# A minibinder against a Clostridium perfringens phage head-tail adaptor

The starting design is a 73-residue minibinder that lays its third strand alongside a strand of its target, a phage head-tail adaptor from Clostridium perfringens. All structures and binding effects here come from computation, so none should be taken as an experimental result.

Target sequence: MKVDIGMLRDKCEVVREQITINELGFNEKEYITVCSPYCYREPIDSTAYFSANKSGTTLKYKYYIRRRELDESLFIRYKDKLYNIVHVTKDIRKPLMEILAEVRE

Starting binder: GVEDEIRRLARGKTVKAVVIVPDKGDILMAIIELEDKNGTTAEEAVFFPRSELNFTINILLGYGVTDEFVVLV

The predicted pose of the binder on its target:
């Protein structure tokens, strides 16, 4: 199935990590929204992925969004869960980009 | 209507991009990328009948779209 712009009906947030100092002087991690795009999410075929990457059993998803600047230093927040961005695939000739993300432990 | 919905979504924000695609039947969807004063962006969707396409385009153009306006219908 080919994913196109019309299929982007879900919502996610792309967030960056920021260290702040709380009222008691201790470091706290905050996740600041950079953008809130529409997306299409699909689970990754775990058999093929495990063979190629030798990853653990962490659940992984592929997110499709409109192409924009972002990289693997950012995170995806989806339904109040944080996901590490493992890999970003984009092509200047295509309107959509793909983000491979895995649940944060 | 669509004009009131767009006005509510764009209040205090910059319209960066608009992409208009078919939805279902005679309905079109406009994906509108908005940027707030802090540089944070969000995409919003508005839905409208095909008969309101030119009306909707003119409304969105009036906001001064900065990056791109694409109609794929």
């Amino acid at each position: 199935m080919k994913v196109d712009i019309g299929m982007l009906r879900d919502k996610c947030e792309v967030v960056r990590e920021q260290i702040t100092i709380n009222e008691l002087g201790f470091n706290e991690k905050e996740y600041i929204t950079v953008c809130s795009p529409y997306c299409y999410r699909e689970p990754i075929d775990s058999t093929a992925y495990f063979s190629a990457n030798k990853s653990g059993t962490t659940l992984k998803y592929k997110y499709y969004i409109r192409r924009r600047e972002l990289d693997e230093s950012l995170f995806i927040r989806y339904k109040d869960k944080l996901y590490n961005i493992v890999h970003v695939t984009k092509d200047i000739r295509k309107p959509l980009m793909e983000i491979l993300a895995e649940v944060r432990e | 209507g669509v004009e009131d919905e767009i006005r509510r979504l764009a209040r205090g924000k910059t319209v960066k991009a608009v992409v208009i695609v078919p939805d279902k039947g005679d309905i079109l969807m406009a994906i509108i990328e908005l940027e707030d004063k802090n540089g944070t962006t969000a995409e919003e969707a508005v839905f409208f009948p095909r008969s309101e396409l030119n009306f909707t385009i003119n409304i969105l153009l009036g906001y001064g779209v900065t990056d791109e306006f694409v109609v794929l219908v």

Binder T41 and E43 pair with the backbone of target V34 and S36, while binder A45 rests on target Y38. Binder E33 and E43 form salt bridges with target R66 and R68. Elsewhere on the binder's sheet, V19 and V21 cover target I5, and D23 and M29 meet target R9.

Each variant is compared with the parent, meaning the best design so far. Residues belong to the binder unless marked as the target's.

## The paired strand

T41M/L72Q ranks far worse than the starting design. T41 makes backbone hydrogen bonds to target V34 and S36, whereas L72, in a loop, only grazes target I5. The variant has no reliable bound arrangement to inspect. Losing a strand-favoring threonine might disturb the pairing, but the swaps cannot be separated.

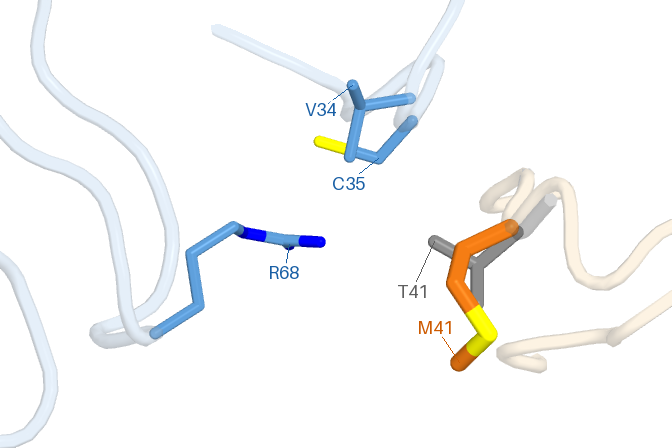
T41M beside target V34, C35 and R68, with the old side chain gray, the new one orange and target residues blue. Dashes in these pictures mark polar contacts in a single prediction; only those that persist from model to model count as bonds in the text.

G39I/A45F brings a large predicted loss. G39 sits at the fringe of target V34, and A45 both touches target Y38 and hydrogen-bonds to it through its backbone. The variant cannot be placed with confidence. Both swaps add considerable bulk, so crowding is a plausible cause.

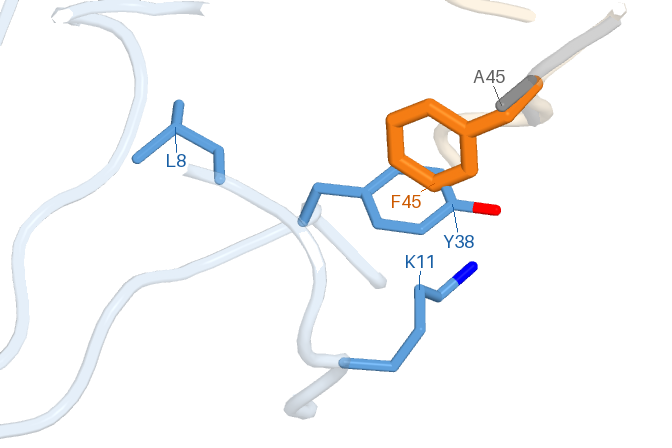
A45F laid onto the parent's pose, with target L8, K11 and Y38.

With T40I/A42I, predicted affinity decreases. I42 sits more fully against target S36 than alanine does, but position 40 trades its packing on target T33 for glancing contact with target T33 and V34. Extra hydrophobic bulk may be a poor match for this partly polar stretch.

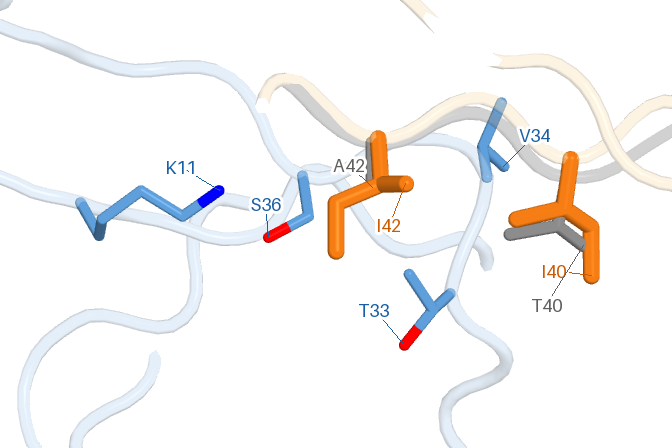
T40I/A42I with target K11, T33, V34 and S36.

E43D/V46I gives a predicted gain and becomes the parent. D43 keeps the hydrogen bonds to target K11, S36 and Y38, the packing against target P37 and Y38, and the salt bridge to target R68, while giving up the bridge to target R66. Neither valine nor isoleucine at 46 contacts the target consistently. The shorter acid may be easier to hold in place, or isoleucine may support the binder's own fold; either could be responsible.

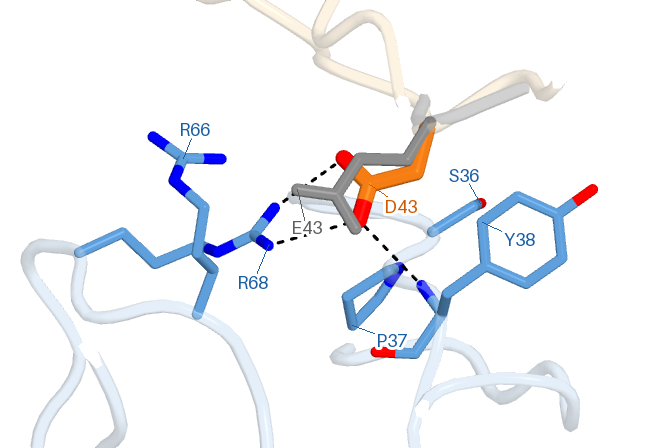
E43D among target S36, P37, Y38, R66 and R68.

A42T/E44I leaves predicted affinity essentially unchanged, so the parent stays. T42 gains a hydrogen bond to target K11, where alanine merely brushes target S36. Position 44 skims target Y38 before and after. A surface hydrogen bond competes with water, which may be why this one brings no evident benefit.

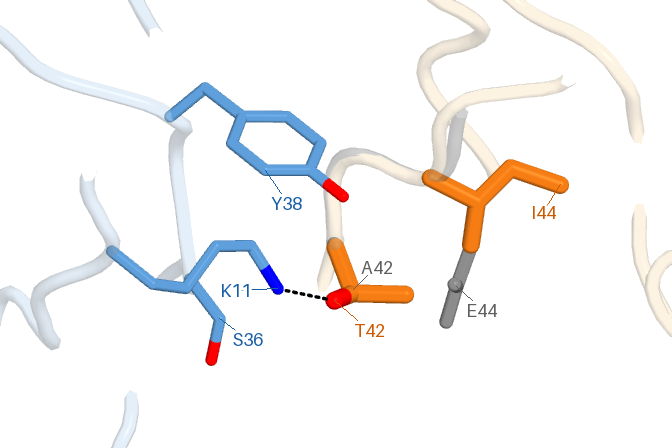
A42T/E44I near target K11, S36 and Y38.

## Across the sheet, from target R66 to I5

The predicted effect of A17Q/M29L is negative. On the first strand, Q17 turns a marginal contact with target R66 into packing and a hydrogen bond, and also bonds to the backbone of target R67. V18 and V19 pick up target R66 and E68 reaches target R67, but E33 loses its salt bridge to target R66. On the second strand, L29 lies against target R9 as methionine does. The rearrangement may cost more than it returns, though leucine could also contribute.

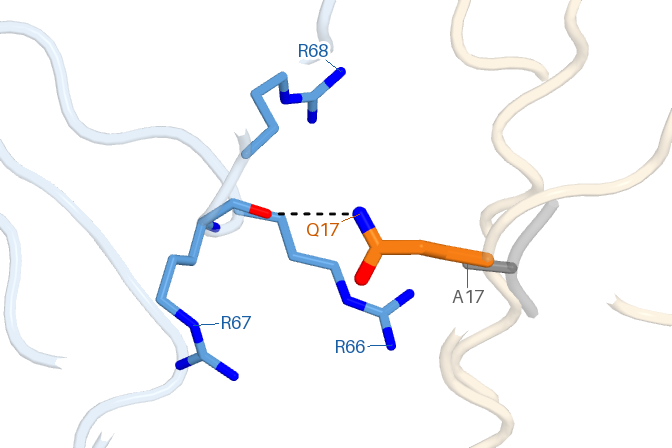
A17Q with target R66, R67 and R68.

V19D/A42S ranks worse than the parent. D19 stays against target I5 and adds packing and a salt bridge with target R66, while E68 gains a bridge to target R67. S42 makes only faint contact with target K11 and S36. One possible cost is stripping water from a charged group beside the hydrophobic target I5.

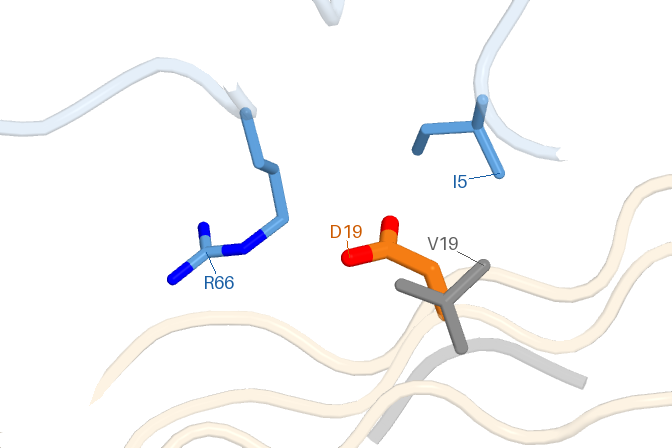
V19D with target I5 and R66.

For D43Y/E44W, predicted affinity decreases sharply. The binder adopts a different pose, abandoning the D43 network around target S36, Y38 and R68. Y43 instead contacts target E42, I44, D45, K62 and Y64, and W44 lies on target D45, S46 and T47. The likely reading is that the original site cannot accommodate this aromatic pair, and the alternative is a poor substitute.

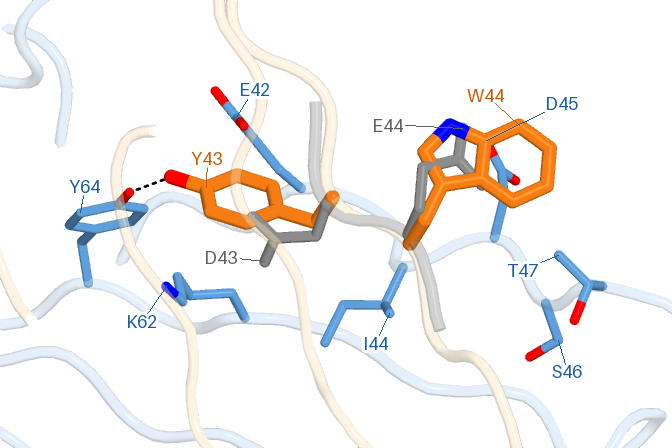
D43Y/E44W with the parent laid onto the new pose, near target E42, I44, D45, S46, T47, K62 and Y64.

A17V/E44L produces a large predicted loss. V17 presses more closely on target R66 than alanine does, and L44 remains at the edge of target Y38. These modest contact changes do not explain the drop.

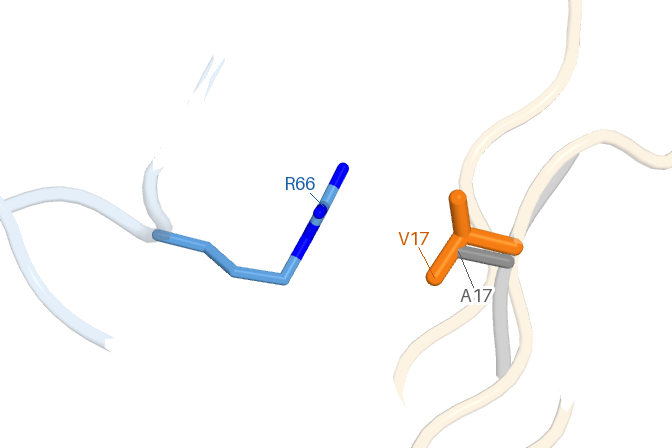
A17V beside target R66.

The predicted effect of V21L/E68D is strongly negative. L21 turns light contact with target I5 and G6 into firm packing. On the fourth strand, D68 forms a salt bridge with target R66, which E68 scarcely reaches in this parent, and the P22 backbone gains a hydrogen bond to target R9. The contacts offer no clear cause, a reminder that adding interactions need not improve a design.

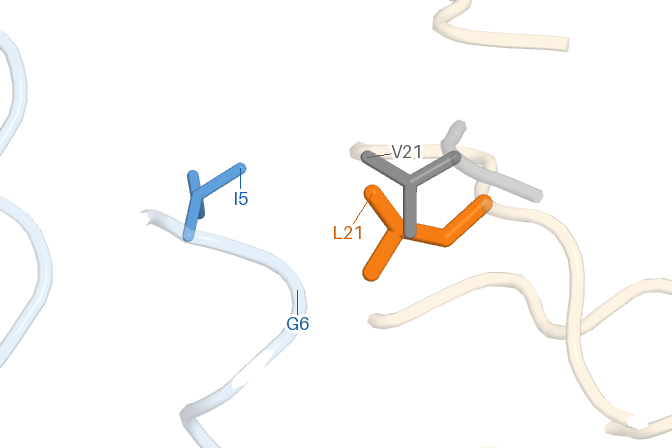
V21L against target I5 and G6.

## The target R9 patch and the strand edge

M29E on its own ranks worse. Methionine's packing against target R9 gives way to a salt bridge. Opposite charges look attractive, but an exposed ion pair often barely repays the cost of shedding water, and here it may be worth less than the packing it replaces.

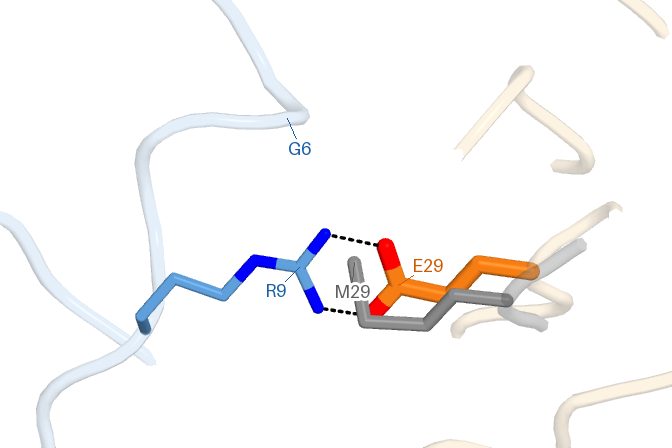
M29E with target G6 and R9.

Predicted affinity decreases with T41Q. The backbone hydrogen bonds to target V34 and S36 survive, and glutamine adds contact with target C35. Since the pairing remains, the cost may lie in the side chain itself: threonine is compact and favors strands, while glutamine is longer and more flexible.

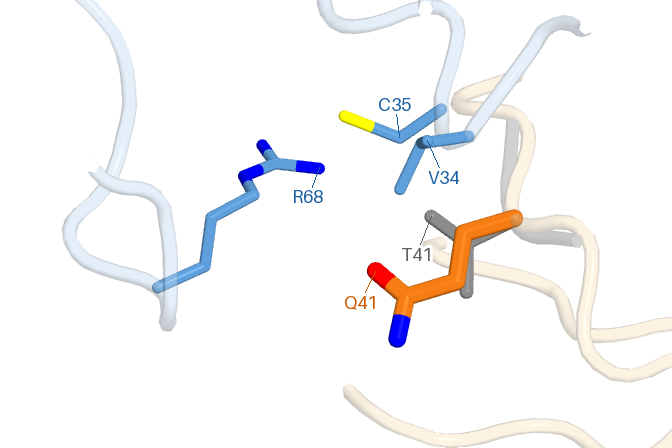
T41Q near target V34, C35 and R68.

E44V ranks about level with the parent and is not kept. Valine, like glutamate, only brushes target Y38. Together with the neutral variant containing E44I, this suggests the charge at 44 matters little. It does not establish that anything fits there, since leucine and tryptophan appear in pairs with large predicted losses.

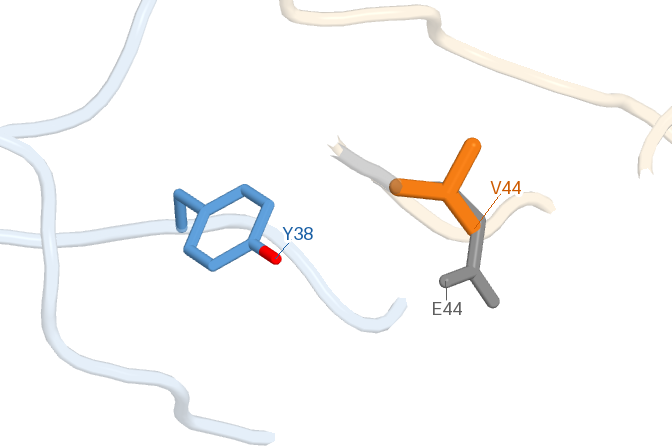
E44V beside target Y38.

With M29Y/V70E, predicted affinity increases, and both swaps carry forward. Y29 retains the packing on target R9, extends it to target G6 and hydrogen-bonds to the backbone of target L8. I31 also settles against target L8. Position 70, on the fourth strand, has no lasting target contact either way. The contacts point toward tyrosine, though an indirect contribution from E70 remains possible.

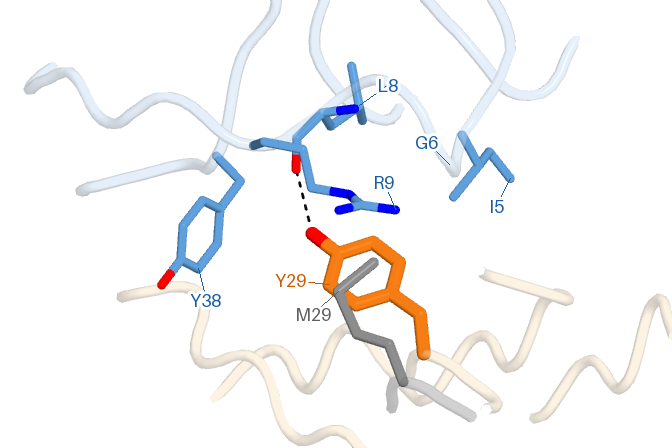
M29Y among target I5, G6, L8, R9 and Y38.

E33Q/T41I ranks far worse. In the parent, E33 forms salt bridges with target R66 and R68, and T41 pairs with the target strand; the variant yields no trustworthy pose. Removing an acid beside these arginines is a plausible cause. So is changing T41, as every variant replacing it shows a predicted loss.

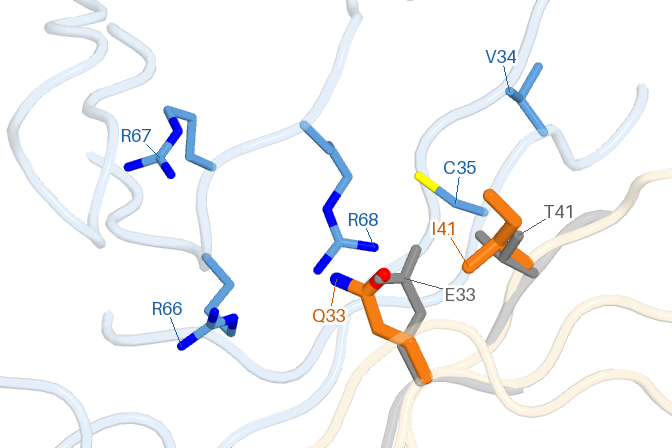
E33Q/T41I with target V34, C35, R66, R67 and R68.

Y29R delivers a predicted gain and becomes the parent. Arginine keeps the hydrogen bond to the target L8 backbone, although it loses tyrosine's packing and brings a positive charge close to target R9. I31 shifts from target L8 to target Y38, and the A45 backbone regains its hydrogen bond to target Y38. A long, flexible donor may reach that backbone while letting the sheet seat better, outweighing the repulsion. Methionine, leucine and glutamate offer no comparable side-chain donor.

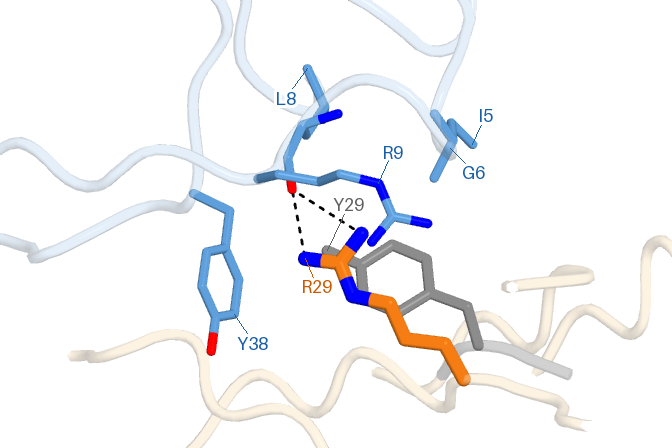
Y29R among target I5, G6, L8, R9 and Y38.

The predicted effect of T40A/A42N is roughly neutral, and the parent stands. A40 loosens the contact with target T33, while N42 hydrogen-bonds to target K11 and rests on target S36. These changes may cancel, or each may matter little.

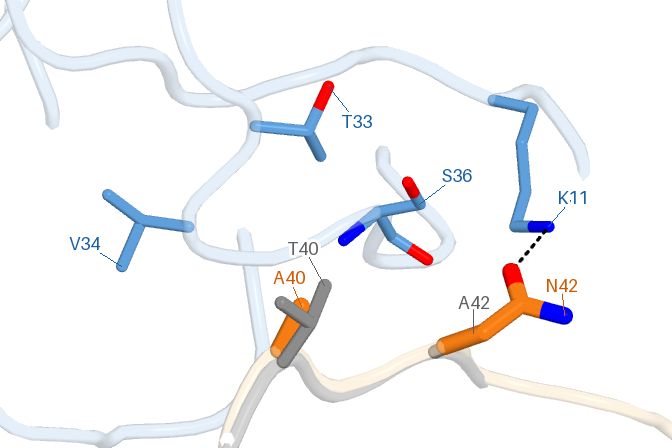
T40A/A42N with target K11, T33, V34 and S36.

## The whole interface

The best design combines M29R/E43D/V46I/V70E and ranks far better than the start, with a confidently predicted interface.

Final binder: GVEDEIRRLARGKTVKAVVIVPDKGDILRAIIELEDKNGTTADEAIFFPRSELNFTINILLGYGVTDEFEVLV

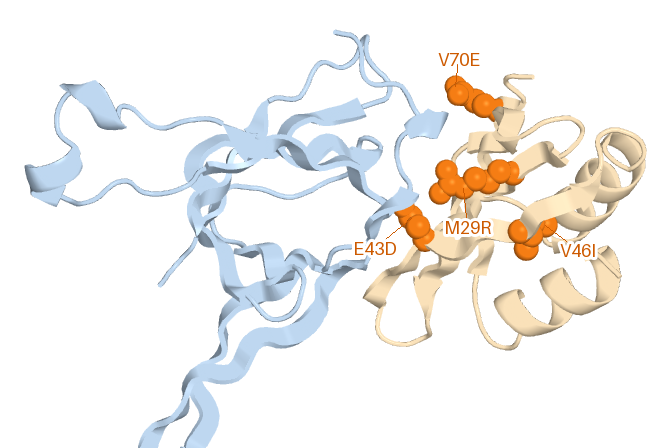
The final complex, with the target pale blue, the binder pale orange and side chains that differ from the start as orange spheres.

The predictions favor a binder strand paired with target V34 and S36 and carrying compact side chains: threonine at 41, a short acid at 43 facing target R68, and alanine at 45 against target Y38. The best design also retains acidic E33 and E68 near target R66, D23 opposite target R9, valines at 19 and 21 over target I5, and I31 on target Y38. Among these, only T41 is tested by a swap of its own.

The clearest predicted preference is at 29, for a long side chain that can donate a hydrogen bond to the target L8 backbone. Arginine ranks best there despite the nearby target R9. Positions 40, 42 and 44 accept some swaps without a predicted gain.

The predictions argue against large aromatics on the paired strand, an acid at 19 and neutralizing E33, although that evidence comes from paired swaps. They also discourage chasing salt bridges for their own sake: the variants that create one through D19, E29 or D68 all rank worse than their parent.